# A helical binder on the strands of a DUF4936 protein

Our target is a DUF4936 domain-containing protein from Betaproteobacteria, possibly just one domain of it. The site is a stretch of beta strands and adjoining loops, with aromatic side chains lying among charged ones.

The target sequence: MLLNFYIYYRVAPTEAARMRAVVDAVQSALRRDTGIQGRLLRRDDDPSTWMEIYEGVTDPPRFEAALERLLAQHGFDGCLAADARRHTERFTLF

The starting binder, a helical miniprotein of 84 residues: MSREELERKLRRLRRAFKARLEELIREGRLPRIDAAWFLADFSIAAESSDEYEEFLEAFRRSMRRYPGKGPEIEEVFDELVRRS

Here is the predicted structure of the unmutated complex.
Amino acid sequence: MLLNFYIYYRVAPTEAARMRAVVDAVQSALRRDTGIQGRLLRRDDDPSTWMEIYEGVTDPPRFEAALERLLAQHGFDGCLAADARRHTERFTLF
Amino acid sequence: MSREELERKLRRLRRAFKARLEELIREGRLPRIDAAWFLADFSIAAESSDEYEEFLEAFRRSMRRYPGKGPEIEEVFDELVRRS
Repeated sequence: MLLNFYIYYRVAPTEAARMRAVVDAVQSALRRDTGIQGRLLRRDDDPSTWMEIYEGVTDPPRFEAALERLLAQHGFDGCLAADARRHTERFTLF
Repeated sequence: MSREELERKLRRLRRAFKARLEELIREGRLPRIDAAWFLADFSIAAESSDEYEEFLEAFRRSMRRYPGKGPEIEEVFDELVRRS
């Protein structure tokens, strides 16, 4: 079964450059470790809300564990807006 | 309504809304990225609202960001609101 991950969160304005570097590093490591090239988007009319996209994930538990580990290693939580959370939407591939 | 009642109502509504979006994805009528943004807007509106009517206005306003799919999804949402 293939899953597609759509992940969103709000980024503290003062941390945007740091968060970009964190996500770039995490996505590069994920590509090396899993072969999955992530994407990073933000909304034109709300640039504090970012979305990461990972599609075609064939081993979701392993992918999620790798992602969680990399986020912790790079200090992802420190760049979030106050009281913001990382939200994950999982969609089956059709 | 109480805070707890509001939270339960919004969780129930979100679950129903996501299920409808997933149906549209399976039917090829909604790209996954658009569904994800609608759910993000729902979550943000829910987190920033203290009253049910405040949530409804905030989320409906956010759907107007989507001139192509927004009207269709607003109709789906409005049907769920009528049932709730």

Every structure and outcome here is computed, with the predicted interface as the basis for judgment, and nothing is measured.

The binder's helix 2 lies across target Tyr6, Tyr8 and Met51, while helix 1 reaches target Glu89 and Phe91. Each step makes substitutions in the template, the best design so far, and is compared with it.

## The contact faces of helices 1 and 2

We begin with Glu22 to Ala in helix 1, plus Leu39 to Ile, Ala40 to Lys and Glu47 to Ala in helix 2. Here is the prediction: binding is far down. The original residues meet target Phe91, Glu89, Tyr8 and His87, respectively. The variant cannot be placed reliably, so we cannot single out a cause.

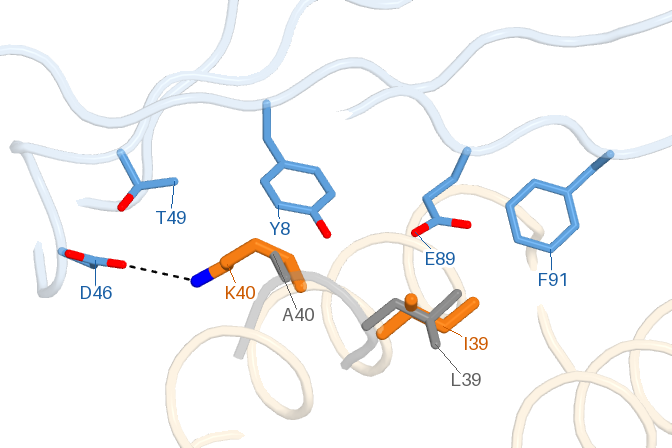
Leu39 to Ile and Ala40 to Lys near target Tyr8, Glu89 and Phe91, with old side chains gray, new ones orange and target residues blue. These views use one predicted model apiece and draw its polar contacts as dashes; the description keeps to bonds found in a majority of the models.

Next is Lys18 to Ser, in helix 1. Basically, it pushes predicted binding sharply downward. Lysine forms a salt bridge with target Glu89, while the short, neutral serine holds no lasting contact, and binder Arg32 also leaves target Asn4. Reach and positive charge both appear to matter here.

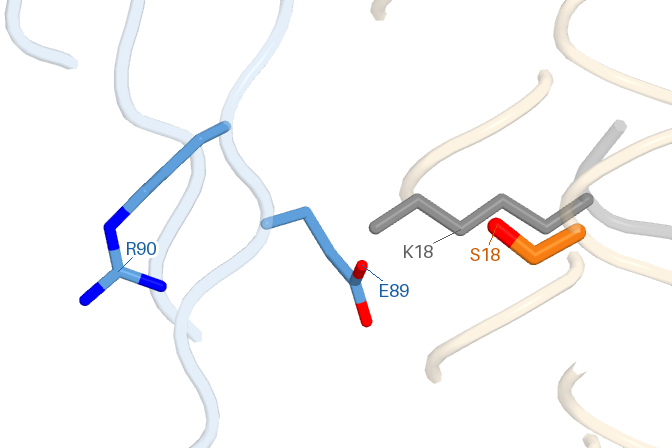
Lys18 to Ser beside target Glu89 and Arg90.

Ala36 to Arg in helix 2, with Tyr66 to His in the loop after helix 3, makes modelled binding much weaker. The alanine nestles against target Tyr6 and Met51, and the tyrosine hydrogen-bonds to target Arg43. No dependable complex emerges. Arginine may be too bulky for the alanine's place, but either substitution could be responsible.

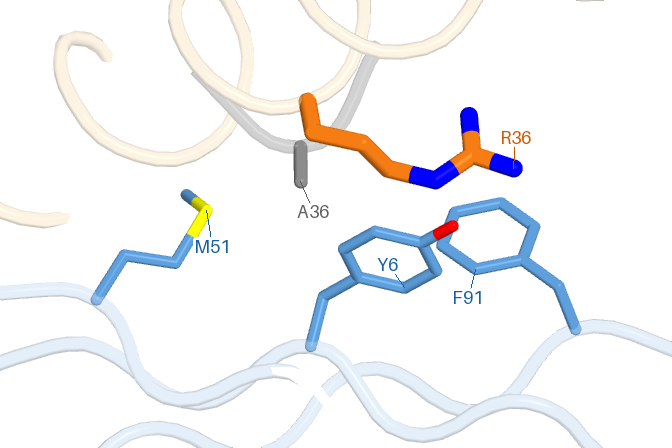
Ala36 to Arg near target Tyr6, Met51 and Phe91.

Now take Lys18 to Leu, with Ile33 to Thr, Ala36 to Pro and Asp41 to Tyr in helix 2. Relative to the template, the predicted interaction is far weaker. Leu18 gives up the salt bridge to target Glu89, and Thr33 leaves target Tyr6 and Ile53. Tyr41 trades a salt bridge with target Arg43 for hydrogen bonds to it and target Asp46. Pro36 keeps the alanine's contacts, though proline can distort a helix, and helix 1 lets go of target Phe91.

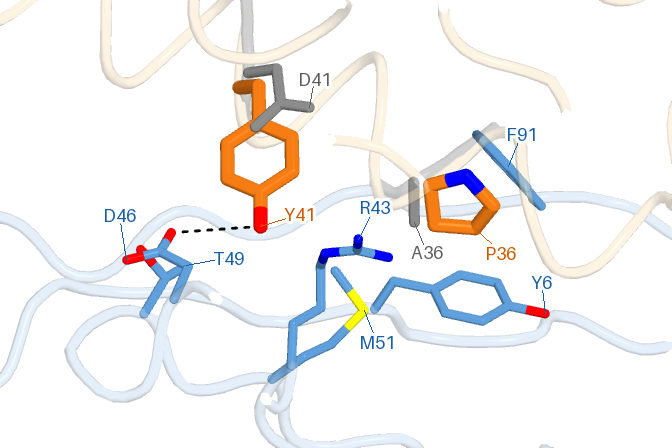
Ala36 to Pro and Asp41 to Tyr near target Tyr6, Arg43, Asp46 and Met51.

When Arg26 to Phe in helix 1 and Ala35 to Ser in helix 2 enter the template, computed binding is greatly weakened. Phe26 settles against target Phe94, which arginine only grazed, but Ser35 largely loses alanine's contact with target Phe91. A polar hydroxyl may suit that ring poorly, although the two effects are not separated.

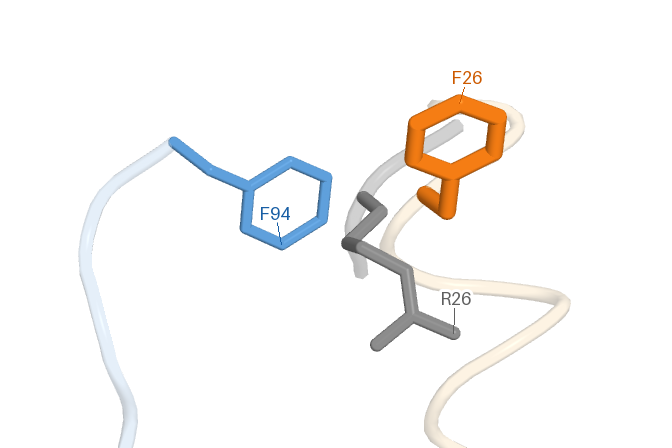
Arg26 to Phe beside target Phe94.

## The charged loop and the surface around target Tyr8

Here is the call for Ile44 to Leu in helix 2, with Tyr66 to Arg: predicted binding is up. Where isoleucine merely brushes target Thr49, leucine rests against target Arg10. Arg66 gives up tyrosine's hydrogen bond to target Arg43 and lies beside that like charge, but forms a salt bridge with target Asp45. Binder Arg65, meanwhile, no longer sits close to target Arg43. Either substitution may help, and both carry forward.

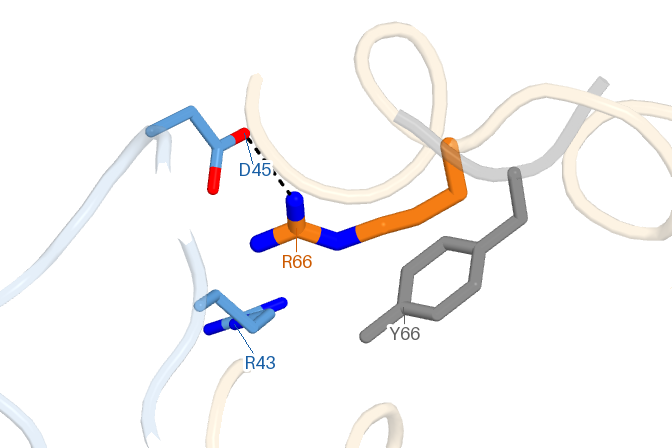
Tyr66 to Arg beside target Arg43 and Asp45.

Basically, Leu39 to Phe pushes expected binding steeply downward. The ring keeps leucine's contacts with target Glu89 and Phe91, and the backbone hydrogen bond to target Tyr8 survives. However, binder Arg32 loses target Asn4 and binder Ala35 loses target Phe91, suggesting that the extra bulk displaces its helix neighbors.

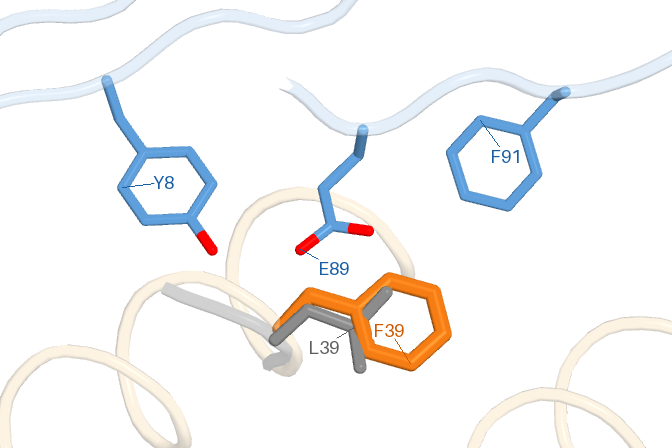
Leu39 to Phe among target Tyr8, Glu89 and Phe91.

Ala40 to Leu makes predicted binding weaker. Both side chains touch target Tyr8, but with leucine, that tyrosine loses its hydrogen bonds to binder Ser43 and the backbone of binder Leu39. A small residue probably lets the helix approach closely enough to make them.

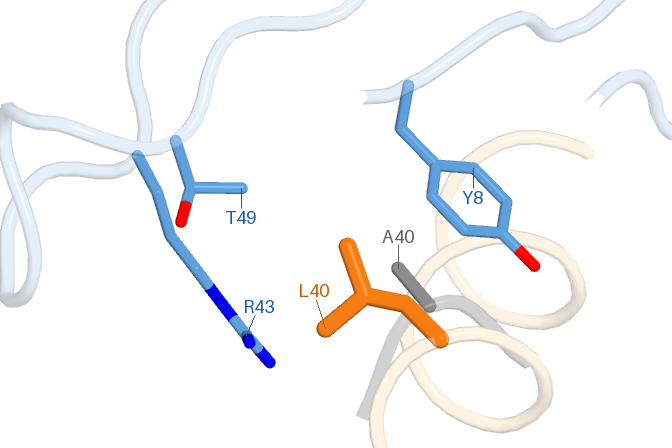
Ala40 to Leu near target Tyr8, Arg43 and Thr49.

The next step combines Lys18 to His, Arg32 to Leu, Ile33 to Met and Leu39 to Val. Relative to the template, the modelled interaction is much weaker. His18 touches target Phe91 but abandons Glu89. Leu32, early in helix 2, adds target Leu93 while surrendering a salt bridge to Glu55. Met33 shifts from target Tyr6 to Leu41 and Ile53, and Val39 lacks the backbone bond to target Tyr8. The new nonpolar contacts apparently cannot repay the losses.

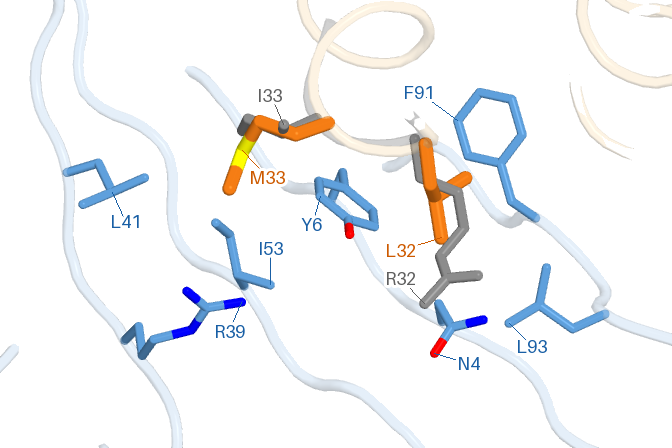
Arg32 to Leu and Ile33 to Met near target Asn4, Tyr6, Leu41, Ile53 and Leu93.

When Ala40 to Ile and Leu44 to Phe are introduced together, predicted binding is severely weakened. The new residues still meet target Tyr8 and Arg10, respectively, but binder Leu39 again loses its backbone bond to that tyrosine. The echo of leucine at 40 points toward crowding there, without settling what phenylalanine contributes.

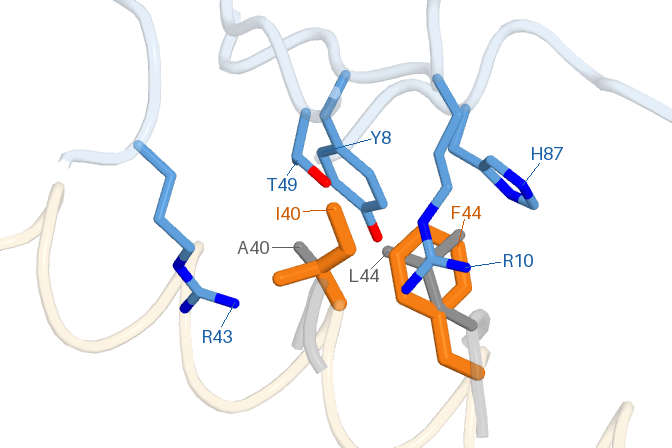
Leu44 to Phe and Ala40 to Ile near target Tyr8, Arg10 and Thr49.

## Along helix 2, from target Tyr6 to Arg10

Here is the call for Arg32 to Gln: computed binding is up. The salt bridge to target Glu55 disappears, but glutamine stays against target Tyr6 and Phe91 and hydrogen-bonds to target Asn4, Tyr6 and the Thr92 backbone. Its amide can both donate and accept hydrogen bonds, which seems to suit this polar edge. Gln32 joins the template.

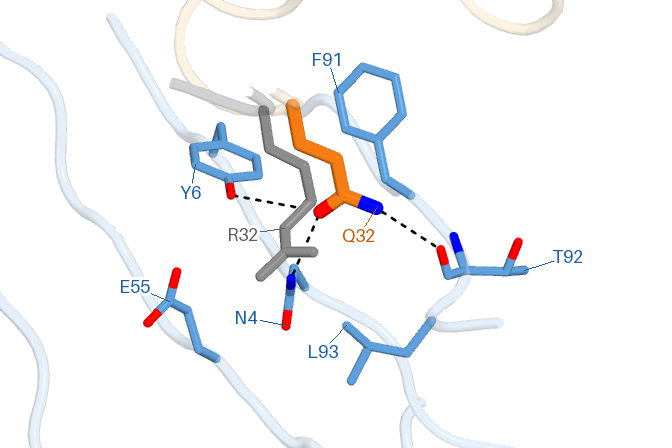
Arg32 to Gln among target Asn4, Tyr6, Glu55, Phe91 and Thr92.

Basically, Ile33 to Val pushes predicted binding nowhere. The shorter side chain keeps target Tyr6 and loses Ile53, so the latter contact looks dispensable. The template retains isoleucine.

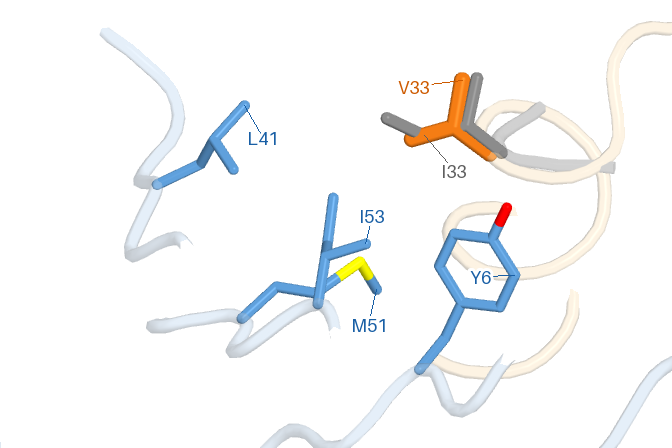
Ile33 to Val near target Tyr6 and Ile53.

Trp37 to Gln and Ser43 to His in helix 2, with Arg65 to Tyr in helix 3 and Arg66 to Ile, make expected binding far weaker. Tryptophan's broad ring covers target Arg43, Thr49 and Met51, whereas glutamine scarcely reaches the methionine. His43 loses serine's hydrogen bond to target Tyr8, and both salt bridges to target Asp45 vanish with the arginines. Any of these losses could contribute.

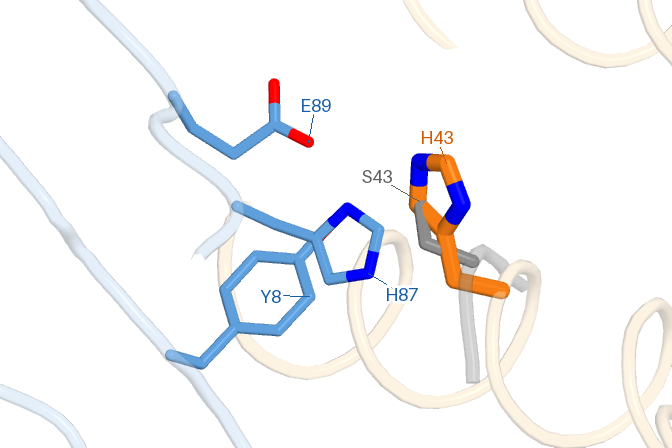
Ser43 to His near target Tyr8, His87 and Glu89.

Now consider Arg14 to His in helix 1, Ile33 to Val, Leu44 to Phe, and Glu72 to Leu in helix 4. Relative to the template, the predicted interaction is stronger. Phe44 keeps leucine's contacts with target Arg10 and Thr49 and extends to Tyr8 and Tyr9. His14 hydrogen-bonds to target Glu89, replacing arginine's salt bridge there and its bond to target Tyr8. Val33 holds target Tyr6, and position 72 stays off the interface.

The wider aromatic contact, this time with Ala40 intact, is a plausible explanation, but it is not isolated. All four substitutions carry forward.

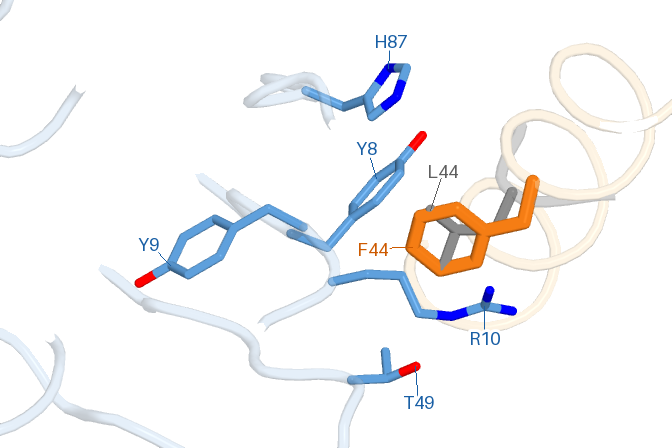
Leu44 to Phe among target Tyr8, Tyr9, Arg10 and Thr49.

## Around target Glu89 and His87

When Leu39 to Lys enters the template, modelled binding is weakened. The new lysine forms a salt bridge with target Glu89, but binder His14 and Lys18 lose their bonds to that glutamate, and Lys18 also releases the target Arg90 backbone. The added charge seems to compete for a partner already occupied.

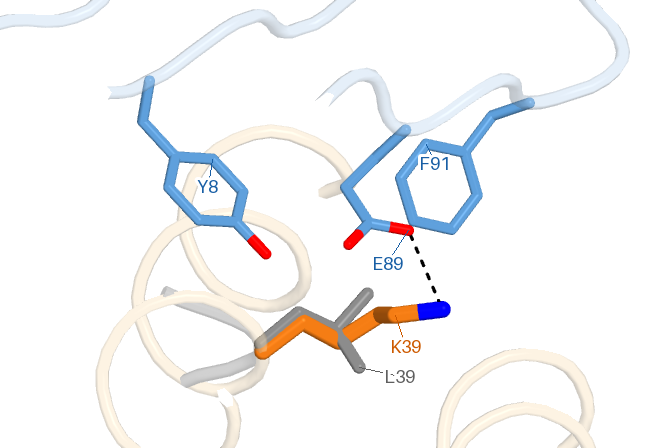
Leu39 to Lys near target Tyr8, Glu89 and Phe91.

Here is the call for Lys18 to Gln, Leu39 to Val, Ser43 to Leu and Arg66 to Met: predicted binding is far down. Gln18 offers target Glu89 only a hydrogen bond in place of a salt bridge. Val39 and Leu43 lose the hydrogen bonds to target Tyr8, and Met66 cannot pair with target Asp45, although binder Arg65 does. Polar anchoring erodes in several places at once.

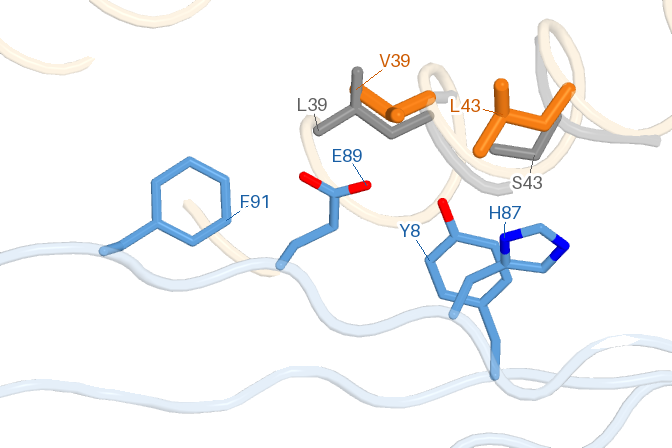
Ser43 to Leu and Leu39 to Val near target Tyr8, His87 and Glu89.

Basically, Ser43 to Thr, with Ser62 to Glu in helix 3, leaves computed binding about where it is. Threonine preserves the hydroxyl, the hydrogen bond to target Tyr8 and the contact with target His87. Neither residue at 62 engages the target, and the template stays unchanged.

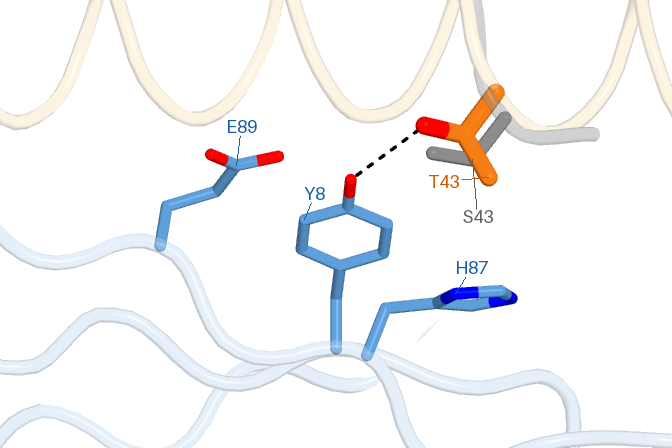
Ser43 to Thr beside target Tyr8 and His87.

Gln32 to Asp, Ala36 to Glu, Leu39 to Gln and Glu47 to Met make predicted binding much weaker. There is no trustworthy arrangement to inspect. Aspartate lacks the donor group of glutamine's amide, glutamate puts charge where alanine meets target Tyr6 and Met51, and methionine is a poor replacement in the hydrogen bond to target His87. These remain suspects only.

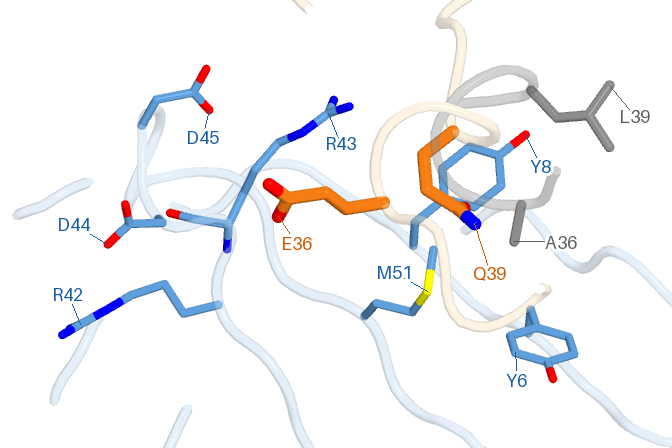
Leu39 to Gln and Ala36 to Glu, overlaid on the template's pose, near target Tyr6, Tyr8 and Met51.

Take Lys18 to Arg, Val33 to Ala, Ala35 to Leu and Leu39 to Gln. Relative to the template, the expected interaction is far weaker. The original residues touch target Tyr6, Tyr8, Glu89 and Phe91, and the variant's placement is too uncertain to say what survives. Keeping a positive charge at 18 is not enough in this combination.

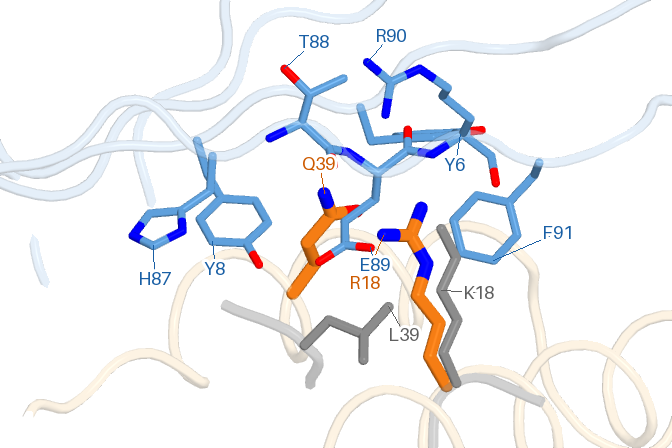
Lys18 to Arg and Leu39 to Gln, overlaid on the template's pose, near target Tyr8, Glu89, Arg90 and Phe91.

## The whole interface

The best design carries Arg14 to His, Arg32 to Gln, Ile33 to Val, Ile44 to Phe, Tyr66 to Arg and Glu72 to Leu. Its interface is confidently modelled, and its predicted binding is far better than that of the start.

Its sequence: MSREELERKLRRLHRAFKARLEELIREGRLPQVDAAWFLADFSFAAESSDEYEEFLEAFRRSMRRRPGKGPLIEEVFDELVRRS

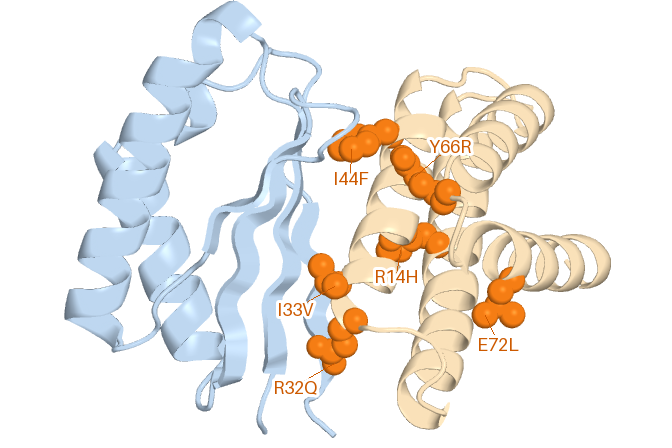
The final complex, with the target pale blue, the binder pale orange and side chains that differ from the start as orange spheres.

So what does this target want? The predictions favor a closely seated helix 2, with small Ala40 against target Tyr8, leucine at 39, and serine or threonine at 43 to hydrogen-bond with that tyrosine. They favor glutamine at 32 for target Asn4, Tyr6 and Thr92, valine or isoleucine at 33, and lysine at 18 to pair with target Glu89.

On evidence from combined substitutions only, they also favor phenylalanine at 44 beside target Arg10, histidine at 14 beside target Glu89, and arginine at 66 for target Asp45. The same caution applies to keeping the binder's alanines at 35 and 36, the broad ring of Trp37, and Asp41 and Glu47 as partners for target Arg43 and His87.

The predictions argue against added bulk at 39 or 40, a competing positive charge at 39, and a short neutral residue at 18. Around target Tyr8 and Glu89, judge a new contact by what it costs its neighbors.